# Mutating a nanobody against a probable salivary secreted peptide

The target was a probable salivary secreted peptide from Acalyptratae: MRKILLLLCVLMGLSENVFVEPATIPESHNEVWGARGSGDVLIKREIVKETFKPLRVVSSDYEFRQKADSIVHPRTITQIVVTDIYTDGDGGYASLKSGGPGMDFAVIHLKSQRGHGYHFTIDFYGQ

The starting nanobody, numbered sequentially along its chain, was: QVQLVETGGGLVQPGGSLRLSCTASGFTSGNYIDNWVRQAPGKGLEWLSSISTRTGRTLYADSVKGRFTISRDNAKNTLYLQMNSLQPDDTAVYFCAKLPANTDSDGPDYWGQGTQVTVSS

Computed backbone of the complex, before any changes:
Amino acid sequence: MRKILLLLCVLMGLSENVFVEPATIPESHNEVWGARGSGDVLIKREIVKETFKPLRVVSSDYEFRQKADSIVHPRTITQIVVTDIYTDGDGGYASLKSGGPGMDFAVIHLKSQRGHGYHFTIDFYGQ
Amino acid sequence: QVQLVETGGGLVQPGGSLRLSCTASGFTSGNYIDNWVRQAPGKGLEWLSSISTRTGRTLYADSVKGRFTISRDNAKNTLYLQMNSLQPDDTAVYFCAKLPANTDSDGPDYWGQGTQVTVSS
């Protein structure tokens, strides 16, 4: 994750002894697994969210599985994009537990920071 | 040497106010969630409020929402709890706790030794 330091806003006419606290650098805990392929499509967009529990980490596994029948065949995952809706650094973390790019399924582990919840969008691309 | 010290407890009449302080020393920079937690006589721990040291985001238990206010003074490295409209049910030992926000991060949970608040006529 790359942080960008925003420019300090110094009030005009104040002495150099006045310090303005720097703006908070936006921080999201995004993940990308795999890479987009030519002609792949969005298979599914999922929203995964948990509210906080005091003093605790909350976690879950999200299972992405595809149904196959005589008409619809499972697509091979090319990329999974996890977007953290939190932008202030208090968001959770996502990890790939099994499956993912090259497979037709994925299991994603999501966990919060202590005393915070999490809120992610997960996009599954495939062909 | 890491230390958390609570002050500001005492005896107060119903409807009164107190401000608790928790001064932290010996901590390195880090992303913590700072908390107030209380324990009434013969009861378990009750979480009251949290504040993110990174963002200043606050959370409150329903039992104290609107009556208690959590805040931090970054220059003094001090956590506060302003308690208004105190009632006998608020009688407890009050603890501050500084917990690493990311459980994969370094460092243990830190707790103060507590300060007694007694609300009695």

All structures and outcomes here were predicted rather than measured, and real binding may differ.

1. The first mutant combined Ser52Lys, Arg54Tyr and Leu99Asp. In CDR2, Ser52 had hydrogen-bonded to target Asp90, and Arg54 had engaged target Glu27 and Asp88; in CDR3, Leu99 had rested against target Leu55 and Arg114. The prediction was a worse binder, so the start remained the working design. No reliable pose emerged, perhaps because both polar and nonpolar contacts were disturbed.

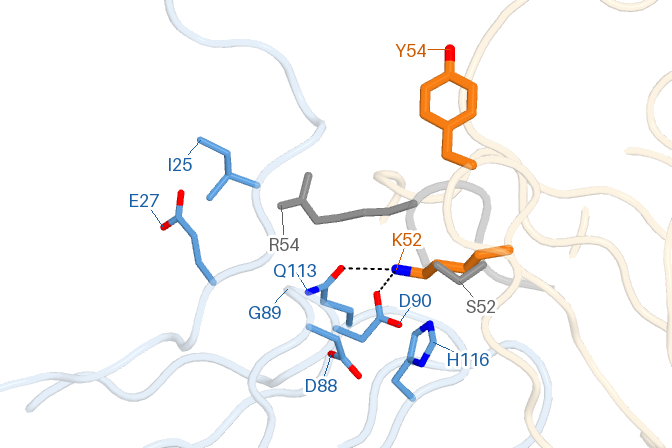
Arg54Tyr and Ser52Lys near target Glu27, Asp88 and Asp90, with old side chains gray, new ones orange and target residues blue. These views use one predicted model apiece and draw its polar contacts as dashes; the description keeps to bonds found in a majority of the models.

2. Thr55Ser, Thr103Ile and Asp104Ser altered residues that had contacted target Asp88 and Asp90, Val57 and Arg114, and Lys111, respectively. The predicted outcome was a large gain of affinity, and this became the working design. Ser55 kept the hydrogen bond to target Asp90, Ile103 met target Tyr93, and Ser104 replaced a salt bridge to target Lys111 with a backbone hydrogen bond. Smaller residues at 55 and 104 may have eased the fit.

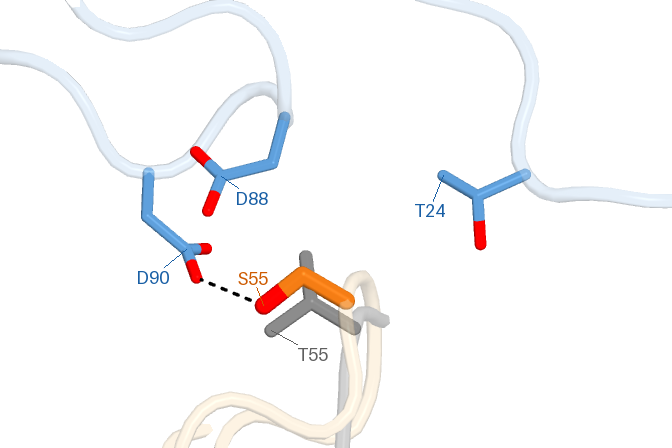
Thr55Ser beside target Asp88 and Asp90.

3. Arg57Tyr, Leu59Ile and Asn102Gly followed. Arg57 had lain against target Tyr86 and paired with Asp88 and Asp90, Leu59 had touched target Phe52, and Asn102 had grazed target Tyr93 and Gln113. There was reason to expect weaker binding. Ile59 retained its contact and Gly102 made a backbone hydrogen bond to target Gln113, but Tyr57 only brushed target Asp90, suggesting that the lost charge mattered.

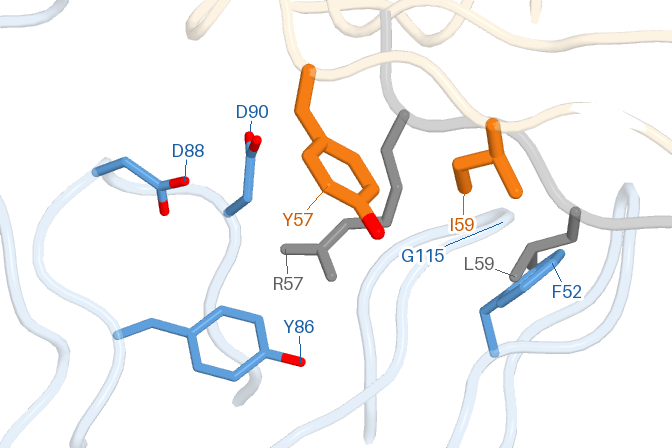
Arg57Tyr and Leu59Ile with target Phe52, Tyr86, Asp88 and Asp90.

4. Arg57Lys, Leu99Val and Asp109Gln changed the same arginine, the leucine on target Leu55, and an aspartate salt-bridged to target Arg114. In silico, this looked like a major downgrade. The nanobody could not be placed reliably, possibly because a shortened hydrophobic side chain compounded the loss of charge pairing.

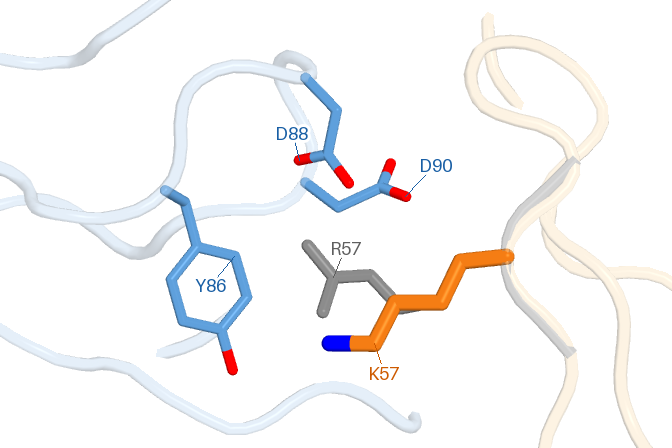
Arg57Lys, laid onto the working design's pose, near target Tyr86, Asp88 and Asp90.

5. Asn102Thr, Ile103Thr and Ser105Glu lay in CDR3, where Asn102 had made only glancing contact, Ile103 had met target Tyr93, and Ser105 target Arg114. The result was a better predicted binder, which became the working design. Thr102 bonded backbone to backbone with target Arg114, and Thr103 nestled against target Tyr93, Lys111 and Gln113. Glu105 formed a salt bridge with target Arg56 and a hydrogen bond to the Val57 backbone, so an acid plausibly suited this basic patch.

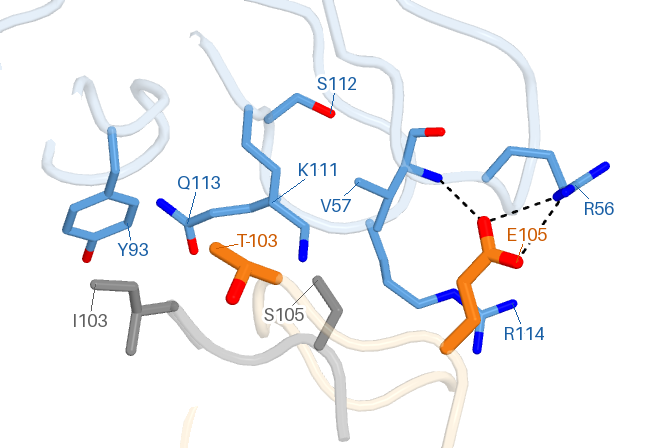
Ile103Thr and Ser105Glu among target Arg56, Val57, Tyr93, Lys111 and Arg114.

6. Leu59Arg, Ser104Asn and Asp109Thr replaced the leucine on target Phe52, a serine skimming target Val57 and Arg114, and the aspartate paired with that arginine. Predicted affinity was about unchanged, and the mutations were not kept. Arg59 added hydrogen bonds to target Tyr86 and His116, and Thr109 hydrogen-bonded to target Arg114. Contacts lost by binder Arg57 and Glu105 may have offset the gains.

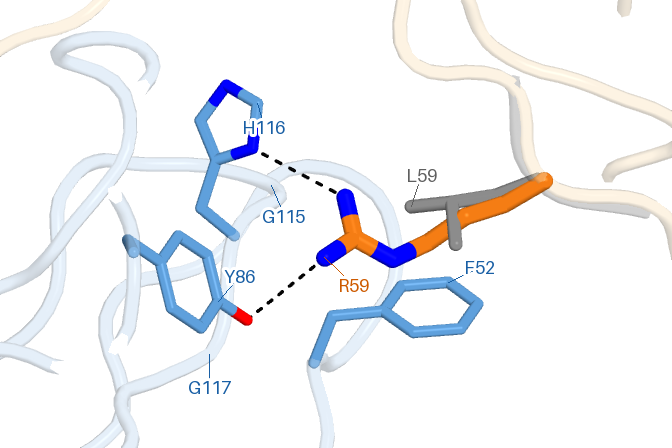
Leu59Arg with target Phe52, Tyr86 and His116.

7. Ser55Lys, Pro100Glu and Gly107Trp came next. Ser55 had hydrogen-bonded to target Asp90, while the other two had scarcely reached target Arg114. Binding was expected to be much weaker. Lys55 paired with target Glu27 and Glu100 made a backbone hydrogen bond to target Arg114, but binder Arg54 lost its bonds to target Asp90 and Gln113. The long lysine may have unsettled CDR2.

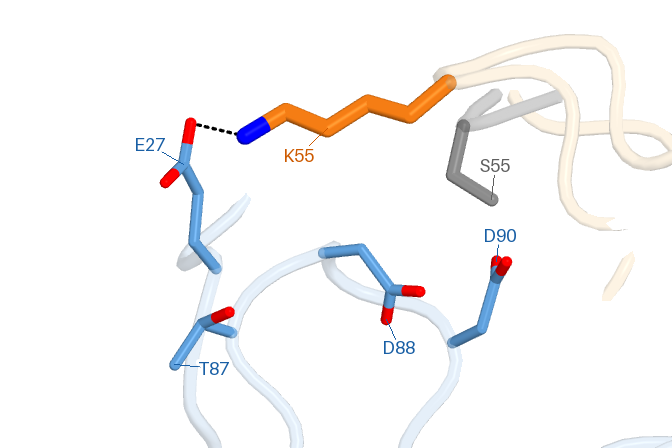
Ser55Lys near target Glu27, Asp88 and Asp90.

8. Ser55Lys was also combined with Leu99Tyr and Thr102Val, at positions that had engaged target Asp90, Leu55 and Arg114, respectively. On computation, this appeared a severe downgrade. No dependable pose was found; lysine and tyrosine may have been too bulky for their sites.

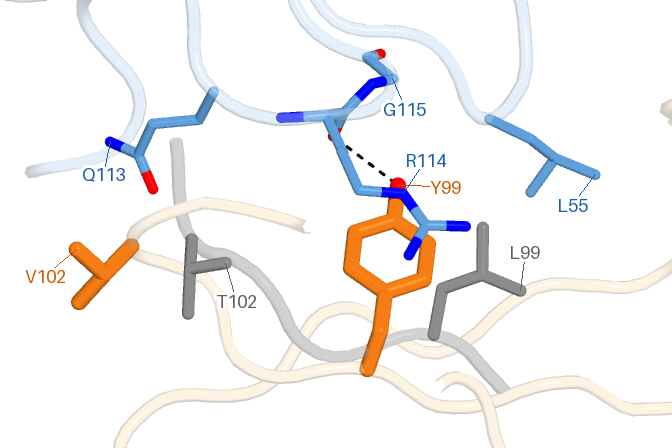
Leu99Tyr and Thr102Val with target Leu55, Gln113 and Arg114.

9. Ile33Gln, Arg57Ile and Ala101Ser changed a CDR1 residue lying on target Gly115 and His116, the arginine bridging target Asp88 and Asp90, and an alanine grazing target Gln113. The mutant was modelled as a far worse binder. Gln33 hydrogen-bonded to the target Gly115 backbone and Ser101 stayed peripheral. Ile57 could form no salt bridge and binder Arg54 lost its own to target Asp90, probably loosening the hold on the acidic loop.

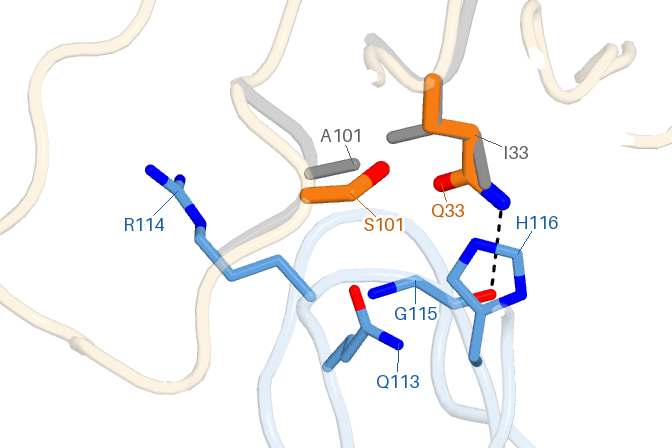
Ile33Gln and Ala101Ser beside target Gln113, Gly115 and His116.

10. Arg57Lys, Thr102Asp and Ser104Asp replaced that bridging arginine, the backbone partner of target Arg114, and a marginally contacting serine. A loss of affinity was predicted. Asp102 bonded to target Tyr93 instead, and Asp104 paired with target Lys111. Lys57 held only target Asp88, suggesting that its amine could not match the spread of arginine's guanidinium group.

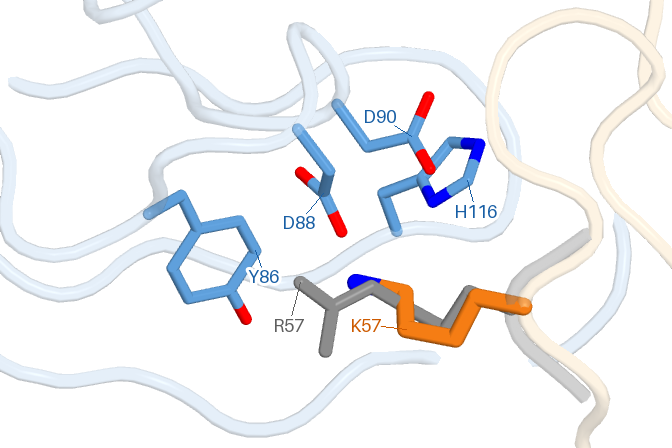
Arg57Lys with target Tyr86, Asp88 and Asp90.

11. Ser29Phe, Leu99Ala and Pro100Asp were tested together. Ser29 had lacked a steady contact, Leu99 had leaned on target Leu55 and Arg114, and Pro100 had brushed the latter. There were grounds to expect far weaker binding. Phe29 found no partner, Asp100 made a backbone hydrogen bond to target Arg114, and Ala99 hardly reached the target. Lost hydrophobic packing was a likely contributor.

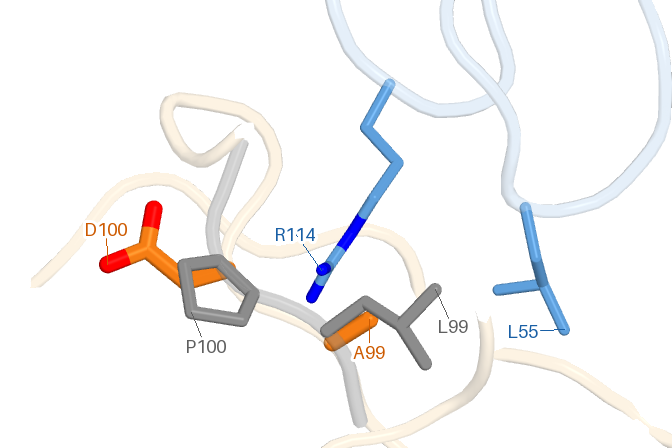
Leu99Ala and Pro100Asp with target Leu55 and Arg114.

12. Ser55Ala, Leu99Asp and Asp109Asn altered the hydroxyl partner of target Asp90, the nonpolar partner of target Leu55 and an acidic partner of target Arg114. The calculation pointed to a steep downgrade. It gave no trustworthy pose, perhaps because each replacement lacked the chemistry behind the earlier contact.

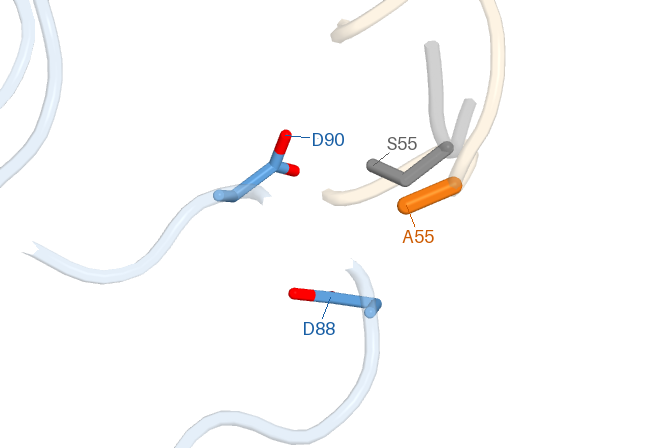
Ser55Ala beside target Asp88 and Asp90.

13. Ile33His, Ser52Lys and Pro100Glu changed residues that had, in turn, covered target Gly115 and His116, hydrogen-bonded to target Asp90, and skimmed target Arg114. The prediction was a much worse binder. Its placement was uncertain, but lysine at 52 may have been too long, despite a charge that complemented the nearby aspartate.

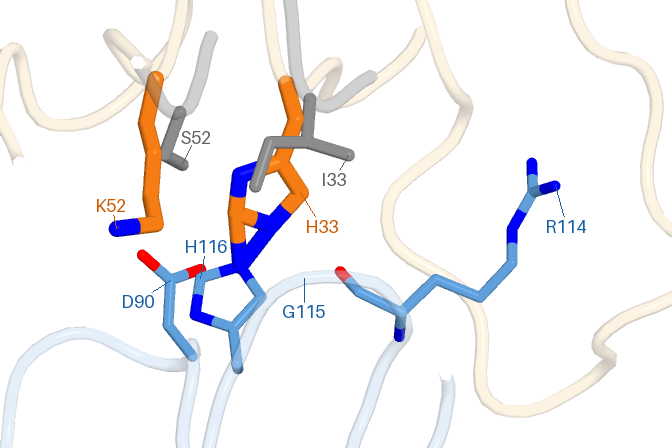
Ile33His and Ser52Lys near target Asp90, Gly115 and His116.

14. Ser52Asn, Thr103Leu and Gly107Gln replaced the same serine, the threonine against target Tyr93, Lys111 and Gln113, and a glycine just reaching target Arg114. The computed outcome was a large loss of affinity. Without a credible pose, the contacts could not explain it.

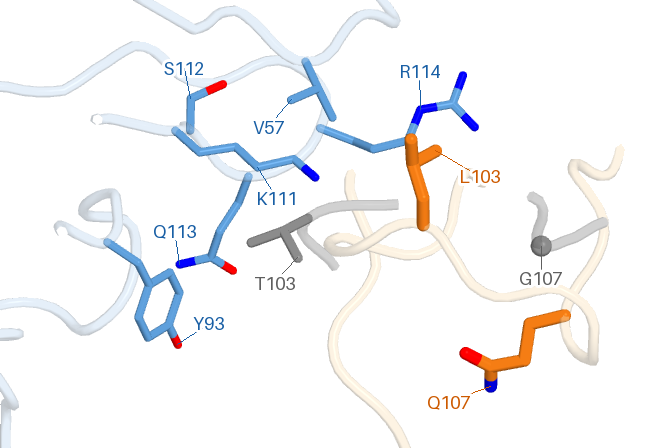
Thr103Leu and Gly107Gln, laid onto the working design's pose, near target Tyr93, Lys111 and Arg114.

15. Arg57Val, Ala101Gln and Ser104Thr altered the arginine paired with target Asp88 and Asp90 and two lightly contacting CDR3 residues. Much weaker binding was to be expected. The pose shifted, and Gln101 hydrogen-bonded to target Asp90 and Gln113, while binder Arg54 lost its bonds to both. Val57 and Thr104 made little contact, and the new bonds apparently could not replace the salt bridges.

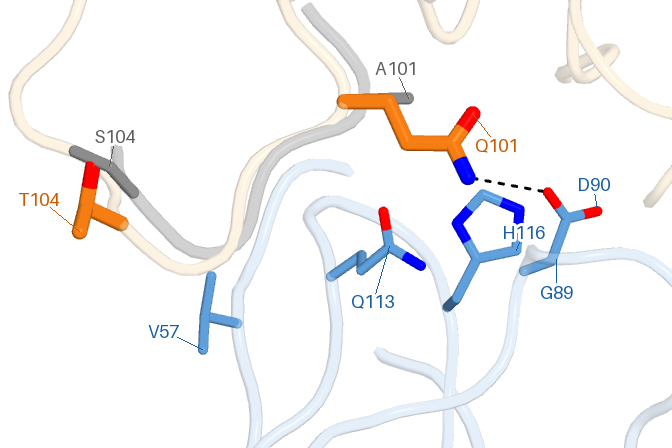
Ala101Gln and Ser104Thr with target Val57, Asp90, Gln113 and His116.

16. Asn35Leu, Leu59Lys and Glu105Asp changed partners of target Leu55, Phe52 and Arg56, respectively. Modelling suggested a downgrade. Leu35 and Lys59 kept their partners, and Lys59 added hydrogen bonds to target Gly115 and His116. Asp105, however, formed its salt bridge with target Arg114 rather than Arg56, so glutamate's extra reach may have mattered.

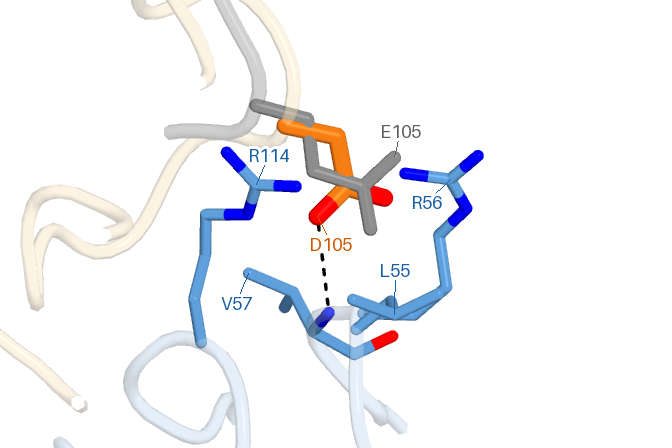
Glu105Asp among target Arg56, Val57 and Arg114.

17. Asn35Ser, Ser55Thr and Leu99Ile were conservative mutations. Asn35 and Leu99 had both touched target Leu55, and Ser55 had bonded to target Asp90. A worse binder was predicted. Thr55 and Ile99 preserved their contacts, but Ser35 scarcely met target Leu55, and binder Ile33 slipped off target His116. Looser packing was a possible cause.

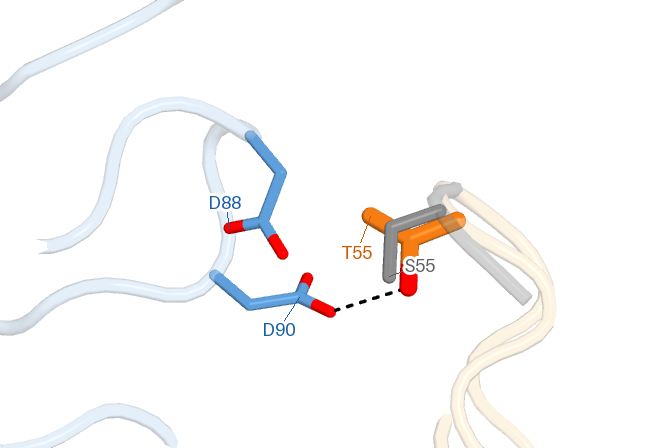
Ser55Thr beside target Asp88 and Asp90.

The best design overall was mutant 5, predicted to bind far better than the start, with moderate confidence in its interface. It carried Thr55Ser, Asn102Thr, Asp104Ser and Ser105Glu, position 103 having returned to threonine.

Its sequence was: QVQLVETGGGLVQPGGSLRLSCTASGFTSGNYIDNWVRQAPGKGLEWLSSISTRSGRTLYADSVKGRFTISRDNAKNTLYLQMNSLQPDDTAVYFCAKLPATTSEDGPDYWGQGTQVTVSS

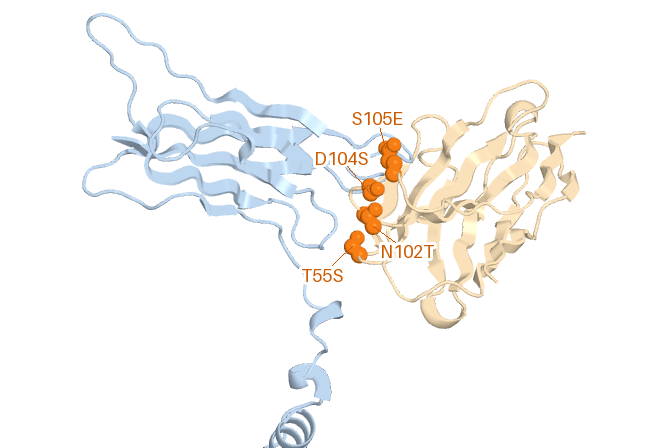
The final complex, with the target pale blue, the binder pale orange and side chains that differ from the start as orange spheres.

Because the mutations came in groups, preferences at single positions remained inferences. At the target's acidic Asp88 and Asp90, the predictions favored a binder with small hydroxyl side chains at 52 and 55 and arginines at 54 and 57. They favored covering target Phe52, Pro54 and Leu55 with binder Trp47, Leu59, Asn35, Leu99 and Trp111, and laying binder Ile33 against target Gly115 and His116. Around the target's basic Arg56, Lys111 and Arg114, they favored binder threonines at 102 and 103, a glutamate at 105, and an aspartate or possibly a threonine at 109. The mutations to avoid, on these predictions, were lysine at 52 or 55, any tested replacement of Arg57, and a smaller, bulkier, β-branched or charged residue in place of Leu99.